A walk through one minibinder design run against a Fis family transcriptional regulator

The target is a Fis family transcriptional regulator from unclassified Mesorhizobium, and the binder is an 87-residue minibinder.

Target sequence: MFQPDWLAAFPLPKIMQAAHVVFDAWKDLSAFDRTNFNKRSKEPQLTKVITDRAKSLGRSRGINGSWLPEVVWNVVDPLTAEIKEERRTDILYVWNNEQMTVELVFEFKRLKKGAASRKAYLGESGLERFITGQYSAGQPVALMCGVLLDNHAEVVPAIRSALEGLVSHLAMVPQKSDTYQLCPSTLFPPTAEFDTEHKRPAELAPSHGTIRVAHVFLEFGY

Starting design, the first running best: MEEEFERIEELLDELEEIAKEPEKADEEEVERKFREIIDLFMKILTKIYESGDYSNATTNRRDALYARAERLLDRFEKIFLEIRRKQ

Computed backbone of the complex, before any changes:
Amino acid sequence: MFQPDWLAAFPLPKIMQAAHVVFDAWKDLSAFDRTNFNKRSKEPQLTKVITDRAKSLGRSRGINGSWLPEVVWNVVDPLTAEIKEERRTDILYVWNNEQMTVELVFEFKRLKKGAASRKAYLGESGLERFITGQYSAGQPVALMCGVLLDNHAEVVPAIRSALEGLVSHLAMVPQKSDTYQLCPSTLFPPTAEFDTEHKRPAELAPSHGTIRVAHVFLEFGY
Amino acid sequence: MEEEFERIEELLDELEEIAKEPEKADEEEVERKFREIIDLFMKILTKIYESGDYSNATTNRRDALYARAERLLDRFEKIFLEIRRKQ
Repeated sequence: MFQPDWLAAFPLPKIMQAAHVVFDAWKDLSAFDRTNFNKRSKEPQLTKVITDRAKSLGRSRGINGSWLPEVVWNVVDPLTAEIKEERRTDILYVWNNEQMTVELVFEFKRLKKGAASRKAYLGESGLERFITGQYSAGQPVALMCGVLLDNHAEVVPAIRSALEGLVSHLAMVPQKSDTYQLCPSTLFPPTAEFDTEHKRPAELAPSHGTIRVAHVFLEFGY
Repeated sequence: MEEEFERIEELLDELEEIAKEPEKADEEEVERKFREIIDLFMKILTKIYESGDYSNATTNRRDALYARAERLLDRFEKIFLEIRRKQ
């Protein structure tokens, strides 16, 4: 059996390029209050516009692959043909060749101070989807993108604190000494603030058995 | 960033030399070289992103080296498959 771990790591530069395109799309679009891209915009409006800008930036940078908004696919029971689950991503980057397929999911959540948006970010509508295999089955990396509608200090420390109480629930892997958050992120510095890593059943994970999720908190520039 | 580019070129040249004698290729050595190449690409991509330098000269060189690495990766995957079949 020849599938060494280093083969699985080879797509990381493609993943980084794809993420940087999305980060720059955000920076460009969020620099000022645009009529349909601002703090009041609903999440799908934001992600569709980010995807459109990312496609343009990717072309100008010569980056192969595609950024796709709101990709839907289904989990189907192979024996009964029952659709057991329908999944929808906010932004999906895809690239493939003869040996590998790269799928990078960007899951977006609008974040305000308070528990409601924090629970949506960390729970079954957000981060848990990468752990349960709803998103990114077989992929080693994904991103959670928190769009900050309140100050970073009012939102992000509360998320980081809540993660410390969810270690068992989210199957978190220790990063260094008793910590479960790698800060600063090693996946997408400096833009991603920290990484978390989560165990998954072997059929949902790469040969390494886990998924690493980078956490990015996107601020409007006004 | 020139330093990172030049190191990638050195590693790719070394990998090409190893590929000339495929039955003698050491998988651990090849793995180490590819892992270093990946790390160097990650550093280059970070530097490009931080500087905003997406000039044709920089991006064309990045892409050419990555394409070389992809071809060598494919070549070594086949080489080690054959070594395992014969052993």

Every contact and every outcome below is a structure prediction model's reading of the interface, not a laboratory result.

The first variant carried Y54F, in a loop of the binder. For the target, this substitution was predicted to be strongly unfavorable, so Y54 stayed. In the running best, Y54 packed against the target's R61 and hydrogen-bonded to it. The model could not place the variant reliably, so there were no new contacts to read. Phenylalanine keeps the ring but lacks the hydroxyl, so the lost polar group probably mattered.

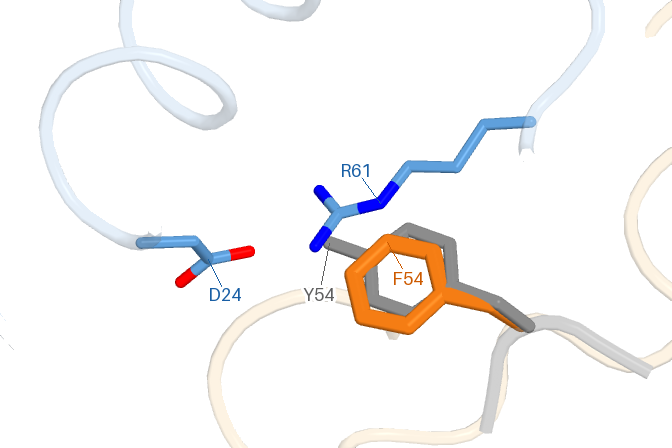
Y54F in close-up, with the old side chain in gray, the new one in orange and the target's D24 and R61 in blue. In every panel, a dashed line is a polar contact in that particular model; the description keeps to bonds found in a majority of the models.

The next variant paired M42A with E50L, both on the binder's helix 2. Model output for the pair was severely impaired binding to the target, and neither was kept. M42 had packed on the target's L12, P13 and M16, while E50 had no steady contact. No dependable placement emerged for the variant. Alanine offers much less greasy surface than methionine, a plausible cause, but the pair does not separate the two substitutions.

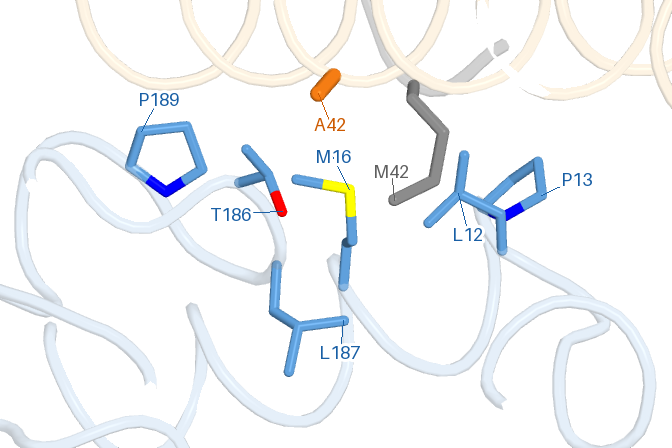
M42A beside the target's L12, P13, M16, T186, L187 and P189.

Y54A and L73Q were then built together into the running best. Toward the target, the variant was predicted to be much the weaker binder, and the running best was unchanged. Y54A removed the ring as well as the hydroxyl that met the target's R61. L73, on helix 3, had packed on the target's W6, L7 and F10, where a polar glutamine looks less at home than leucine. The model gave no trustworthy new contacts, and the two effects cannot be told apart.

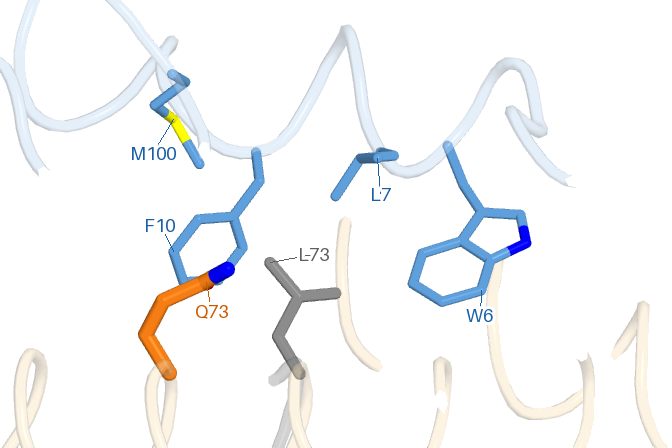
L73Q laid onto the earlier design's pose, near the target's W6, L7, F10 and M100.

Y66D changed a helix 3 tyrosine that hydrogen-bonded to the backbone of the target's F10 and packed on F10, P13 and K14. Its predicted affinity for the target was similar to that of the running best, and Y66 was retained. The binder shifted on the target, and D66 formed a salt bridge with the target's R61. Around it, the binder's Y49 exchanged D24 for M16, Y54 exchanged R61 for K27, A69 lost F10, and E50 gained P190. The new charge pairing may have offset the lost contacts.

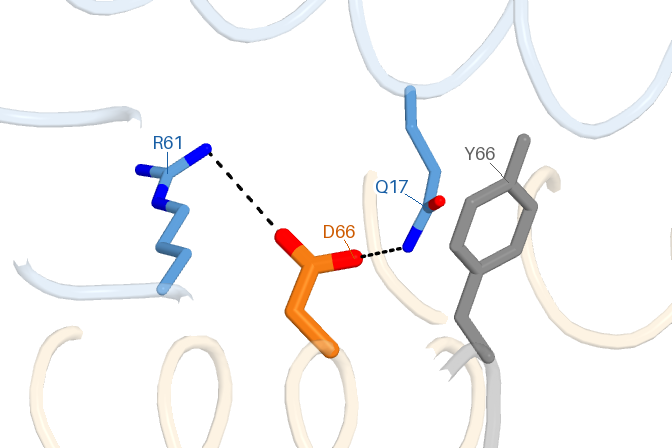
Y66D near the target's Q17 and R61, with the old binder laid onto the new pose.

R84N lay near the end of the binder's helix 3. For the target, it was predicted to have no real effect, and R84 was kept. The arginine had hydrogen-bonded to the backbone of the target's M1 and packed on F2; N84 only grazed F2, while the binder's L81 picked up packing on M1. Asparagine is shorter, which fits the lost reach, and these contacts at the target's first residues seem to have counted for little.

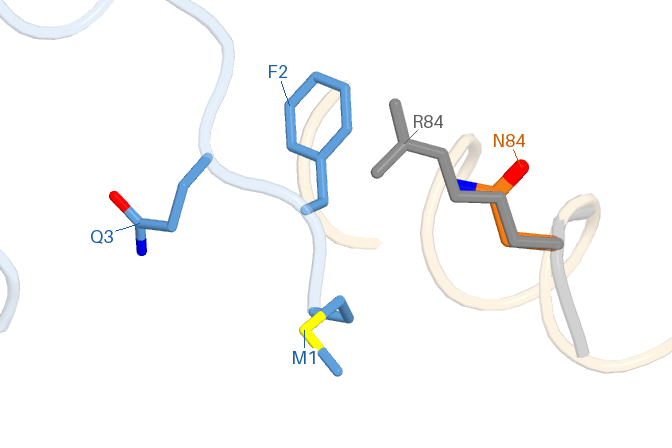
R84N near the target's M1, F2 and Q3.

E77R reversed the charge of a helix 3 residue that packed on the target's L7. Model output for the substitution was severely impaired binding to the target, and E77 was restored. With no reliable placement, the contacts cannot show what went wrong. One inference is that arginine still sets a charged group beside greasy L7, and a longer one than before.

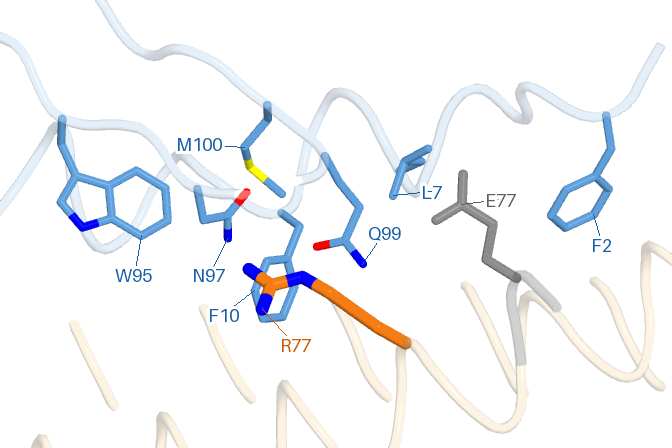
E77R laid onto the earlier design's pose, near the target's F2, L7, F10, W95, N97, Q99 and M100.

R62S and E70H, both on helix 3, went into the running best together. Toward the target, the variant was predicted to be the weaker binder, by a clear but not extreme margin, and neither substitution was kept. R62 had made only slight contact with the target's Q17 and R61, and E70 had packed on F10. The model was unsure where the variant sat. Losing both charged side chains may have hurt, but the pair gives no way to divide the blame.

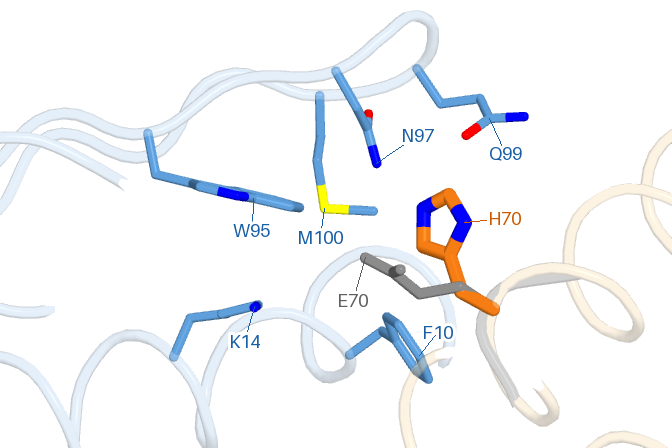
E70H laid onto the earlier design's pose, near the target's F10, K14, W95, N97, Q99 and M100.

M42S returned to helix 2, this time with nothing else changed. Its predicted affinity for the target was far lower than that of the running best, which kept M42. The methionine's packing on the target's L12, P13 and M16 had no trustworthy replacement. Serine is small and polar, a poor stand-in for a long greasy side chain against these residues. Because the substitution was made alone, the predicted loss belongs to position 42.

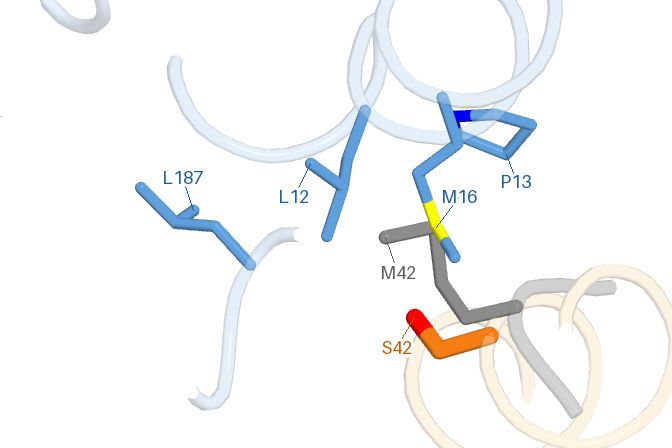
M42S beside the target's L12, P13, M16 and L187.

M42Y came with Y49N, also on helix 2. For the target, the pair was predicted to be strongly unfavorable, so both original residues remained. Y49 had packed on the target's H20 and D24, next to the patch covered by M42. The model found no placement it could support. Tyrosine brings a rigid ring and a hydroxyl to the greasy patch, while asparagine gives up the ring at 49; either could have contributed.

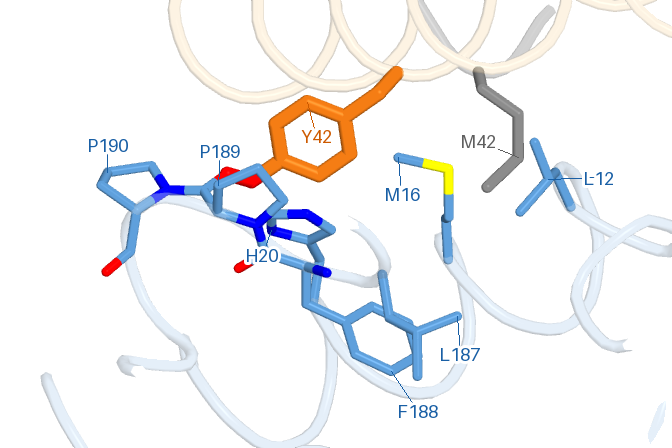
M42Y near the target's L12, M16, H20, L187, F188, P189 and P190.

E77A placed a small, uncharged residue on helix 3 where the glutamate had packed on the target's L7. Model output for the substitution was greatly improved binding to the target, and E77A was carried forward in the new running best. A77 itself made only slight contact with the target's Q99. Nearby, the binder's D74 lost its packing on Q99 and came close to E98, which has the same charge. The gain therefore did not come from more contact at 77; removing a charge from beside L7 is a likelier reason.

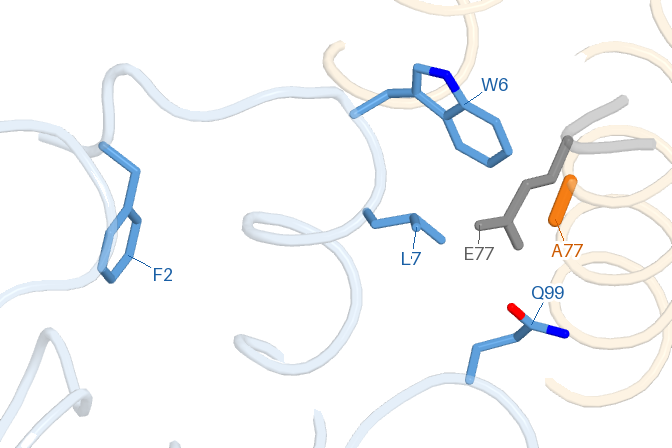
E77A near the target's F2, W6, L7 and Q99.

M42F and L73Y were added together to this improved design. Toward the target, the variant was predicted to be much the weaker binder, and both substitutions were dropped. M42 had still packed on the target's L12, P13 and M16, and L73 on W6, L7, F10 and M100. No reliable pose was available for comparison. Both changes put a bulky ring where a flexible or compact greasy side chain had fitted, but their effects are not separable.

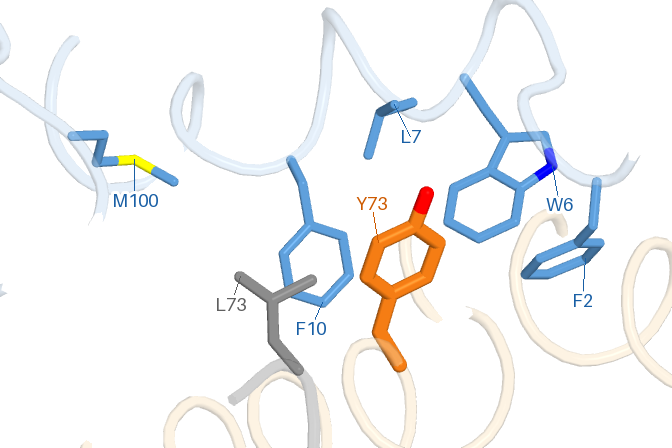
L73Y near the target's F2, W6, L7, F10 and M100.

L45N, on helix 2, was combined with T59M, on helix 3. The variant's predicted affinity for the target was higher than that of the running best, and both substitutions were carried forward. L45 had packed on the target's P13, M16 and Q17; N45 kept M16 and hydrogen-bonded to the backbone of P13. T59 had no steady contact, and M59 only grazed R61. Asparagine's polar group can bond to exposed backbone as leucine cannot, which may have helped, though the pair does not isolate it.

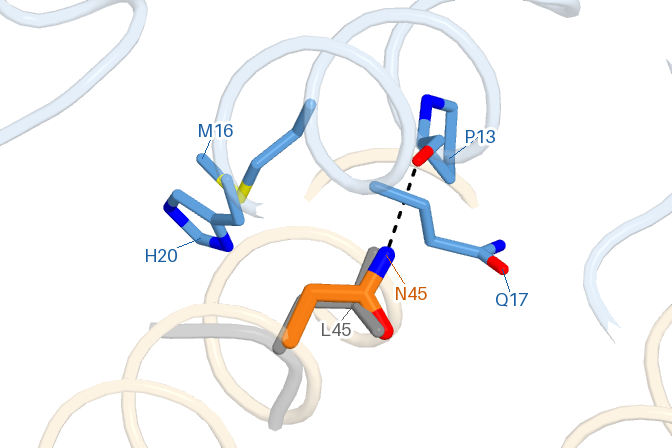
L45N near the target's P13, M16, Q17 and H20.

D63N and F80L, both on helix 3, were made next. For the target, the pair was predicted to be favorable, a clear gain, and both joined the running best. D63 had only brushed the target's G62, while N63 hydrogen-bonded to the backbone of R61. F80 had no steady contact, but L80 packed on W6. The binder's F34 lost its packing on F10. The added polar and greasy contacts may together outweigh that loss, but credit cannot be assigned to either substitution.

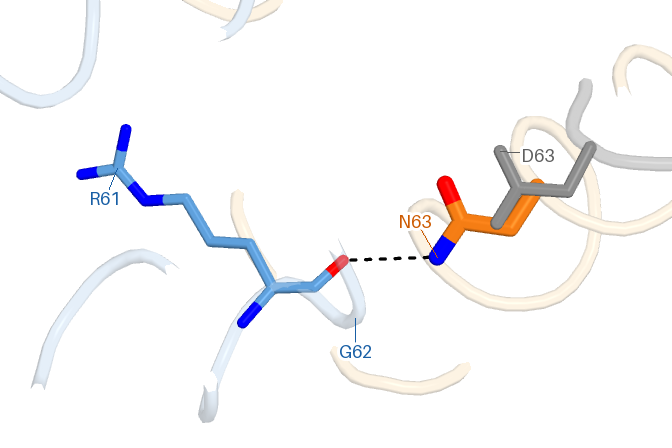
D63N near the target's R61 and G62.

R35M, on helix 2, was paired with E70L, on helix 3. Model output for the pair was severely impaired binding to the target, and neither was kept. M35 held its packing on the target's W6 and added A9. L70 kept F10 and W95 but lost both the packing and the hydrogen bond to N97. Elsewhere, N45 lost Q17, N63 lost its bond to the R61 backbone, and D74 moved away from E98. Leucine cannot hydrogen-bond through its side chain, so the lost link to N97 is a reasonable suspect, not a proven one.

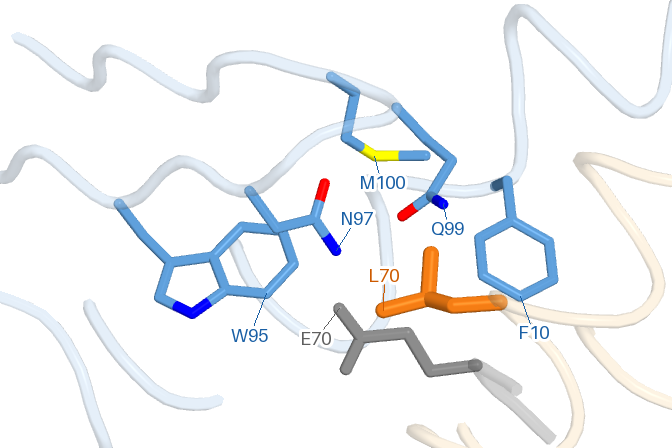
E70L near the target's F10, W95, N97, Q99 and M100.

D74Q replaced a helix 3 aspartate that hydrogen-bonded to the target's Q99 while sitting near the like-charged E98. Toward the target, the variant was predicted to be neither stronger nor weaker than the running best, and D74 stayed. Q74 made only slight contact with N97, E98 and Q99. Relief from the charge clash may have balanced the lost hydrogen bond.

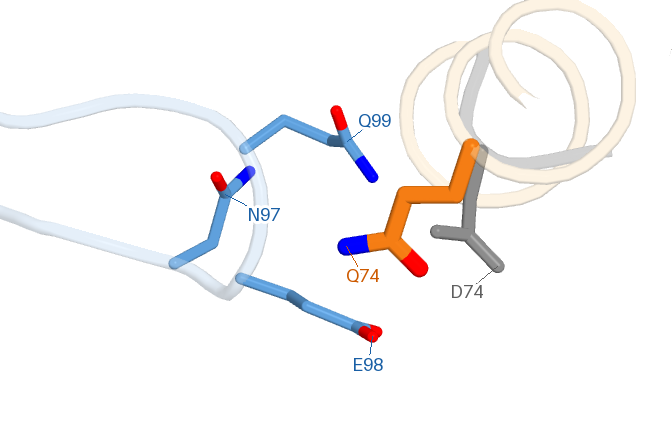
D74Q near the target's N97, E98 and Q99.

I38V trimmed a greasy side chain on helix 2. Its predicted affinity for the target was similar to that of the running best, and I38 was retained. Isoleucine had packed on the target's A9, F10 and P13; valine kept F10 and P13 but lost A9. The two side chains are alike in character and close in size, which fits the small effect.

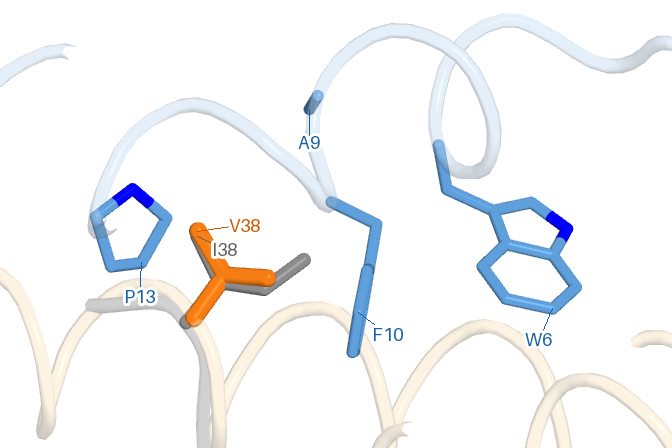
I38V near the target's W6, A9, F10 and P13.

N45L and A77E restored the starting residues at two positions. For the target, the pair was predicted to be strongly unfavorable, and N45 and A77 stayed. N45 had hydrogen-bonded to the backbone of the target's P13 and packed on M16 and Q17, while A77 had packed on Q99. The model could not settle the variant's pose. A returning charge at 77 agrees with the earlier result for E77A, but the share owed to N45L remains unknown.

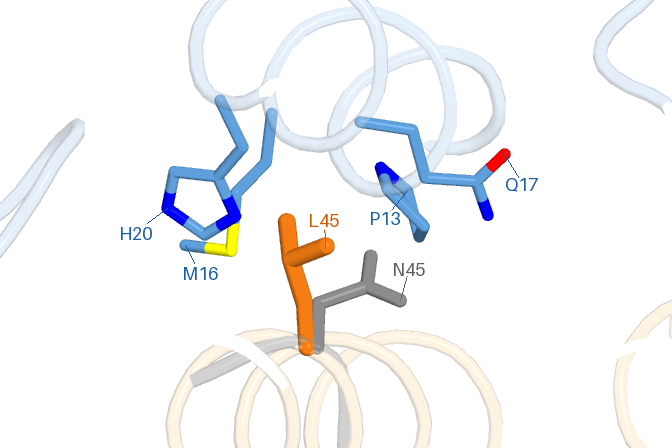
N45L laid onto the earlier design's pose, near the target's P13, M16, Q17 and H20.

F76M altered a helix 3 residue that only skimmed the target's W6. Model output for the substitution was essentially unaltered binding to the target, so F76 was kept. M76 made no steady contact, and the binder's L80 lost its packing on W6. With so little contact at 76 to begin with, a small effect is unsurprising.

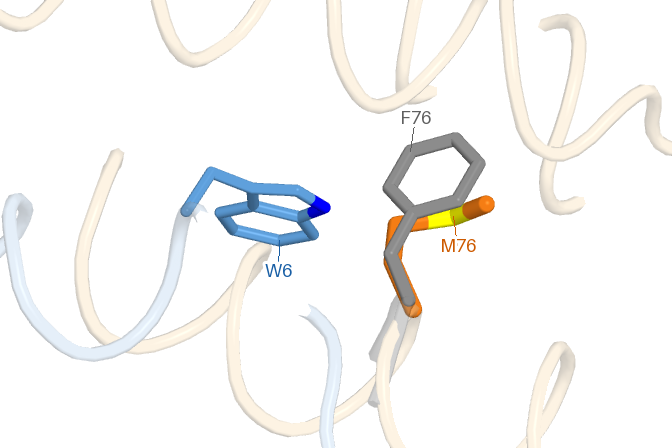
F76M near the target's W6.

The overall best was the running best that entered this comparison: the starting design plus E77A, L45N, T59M, D63N and F80L. Its predicted binding was far better than the start's.

Final design: MEEEFERIEELLDELEEIAKEPEKADEEEVERKFREIIDLFMKINTKIYESGDYSNATMNRRNALYARAERLLDRFAKILLEIRRKQ

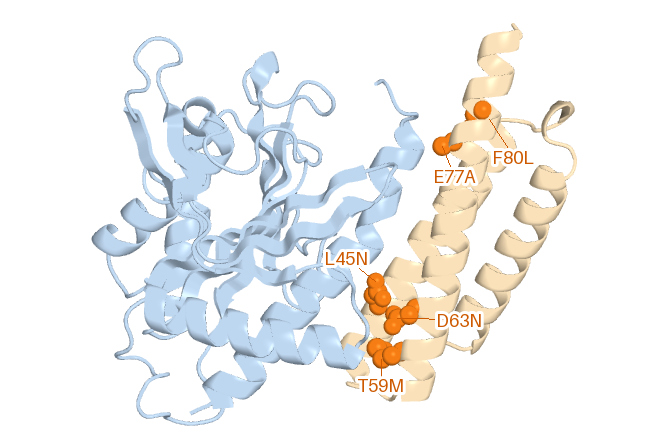
The whole final complex, with the target in pale blue, the binder in pale orange and the side chains that differ from the start as orange spheres.

For this target, the predictions favor a greasy face on the binder's helices 2 and 3, bordered by well-placed polar groups. Position 42 wants methionine against the target's L12, P13 and M16: serine alone was predicted to be far worse, and alanine, tyrosine and phenylalanine also failed, though each in company. Position 38 accepts isoleucine or valine. Leucine at 73 covers W6, L7, F10 and M100, and its replacements by glutamine and tyrosine fared badly, but only within pairs.

At the polar edge, Y54 should keep its hydroxyl for the target's R61. Glutamate at 70 can bond to N97 and looks worth keeping, although its replacements were never tested alone. Asparagines at 45 and 63 reach the target's backbone and, like M59 and L80, arrived in favorable pairs, so their separate value is open. Position 77 favors small, neutral alanine; arginine there should be avoided, and glutamate was much less favorable. Positions 66, 74, 76 and 84 each tolerated the one substitution tried, so they look like freer places to vary the design.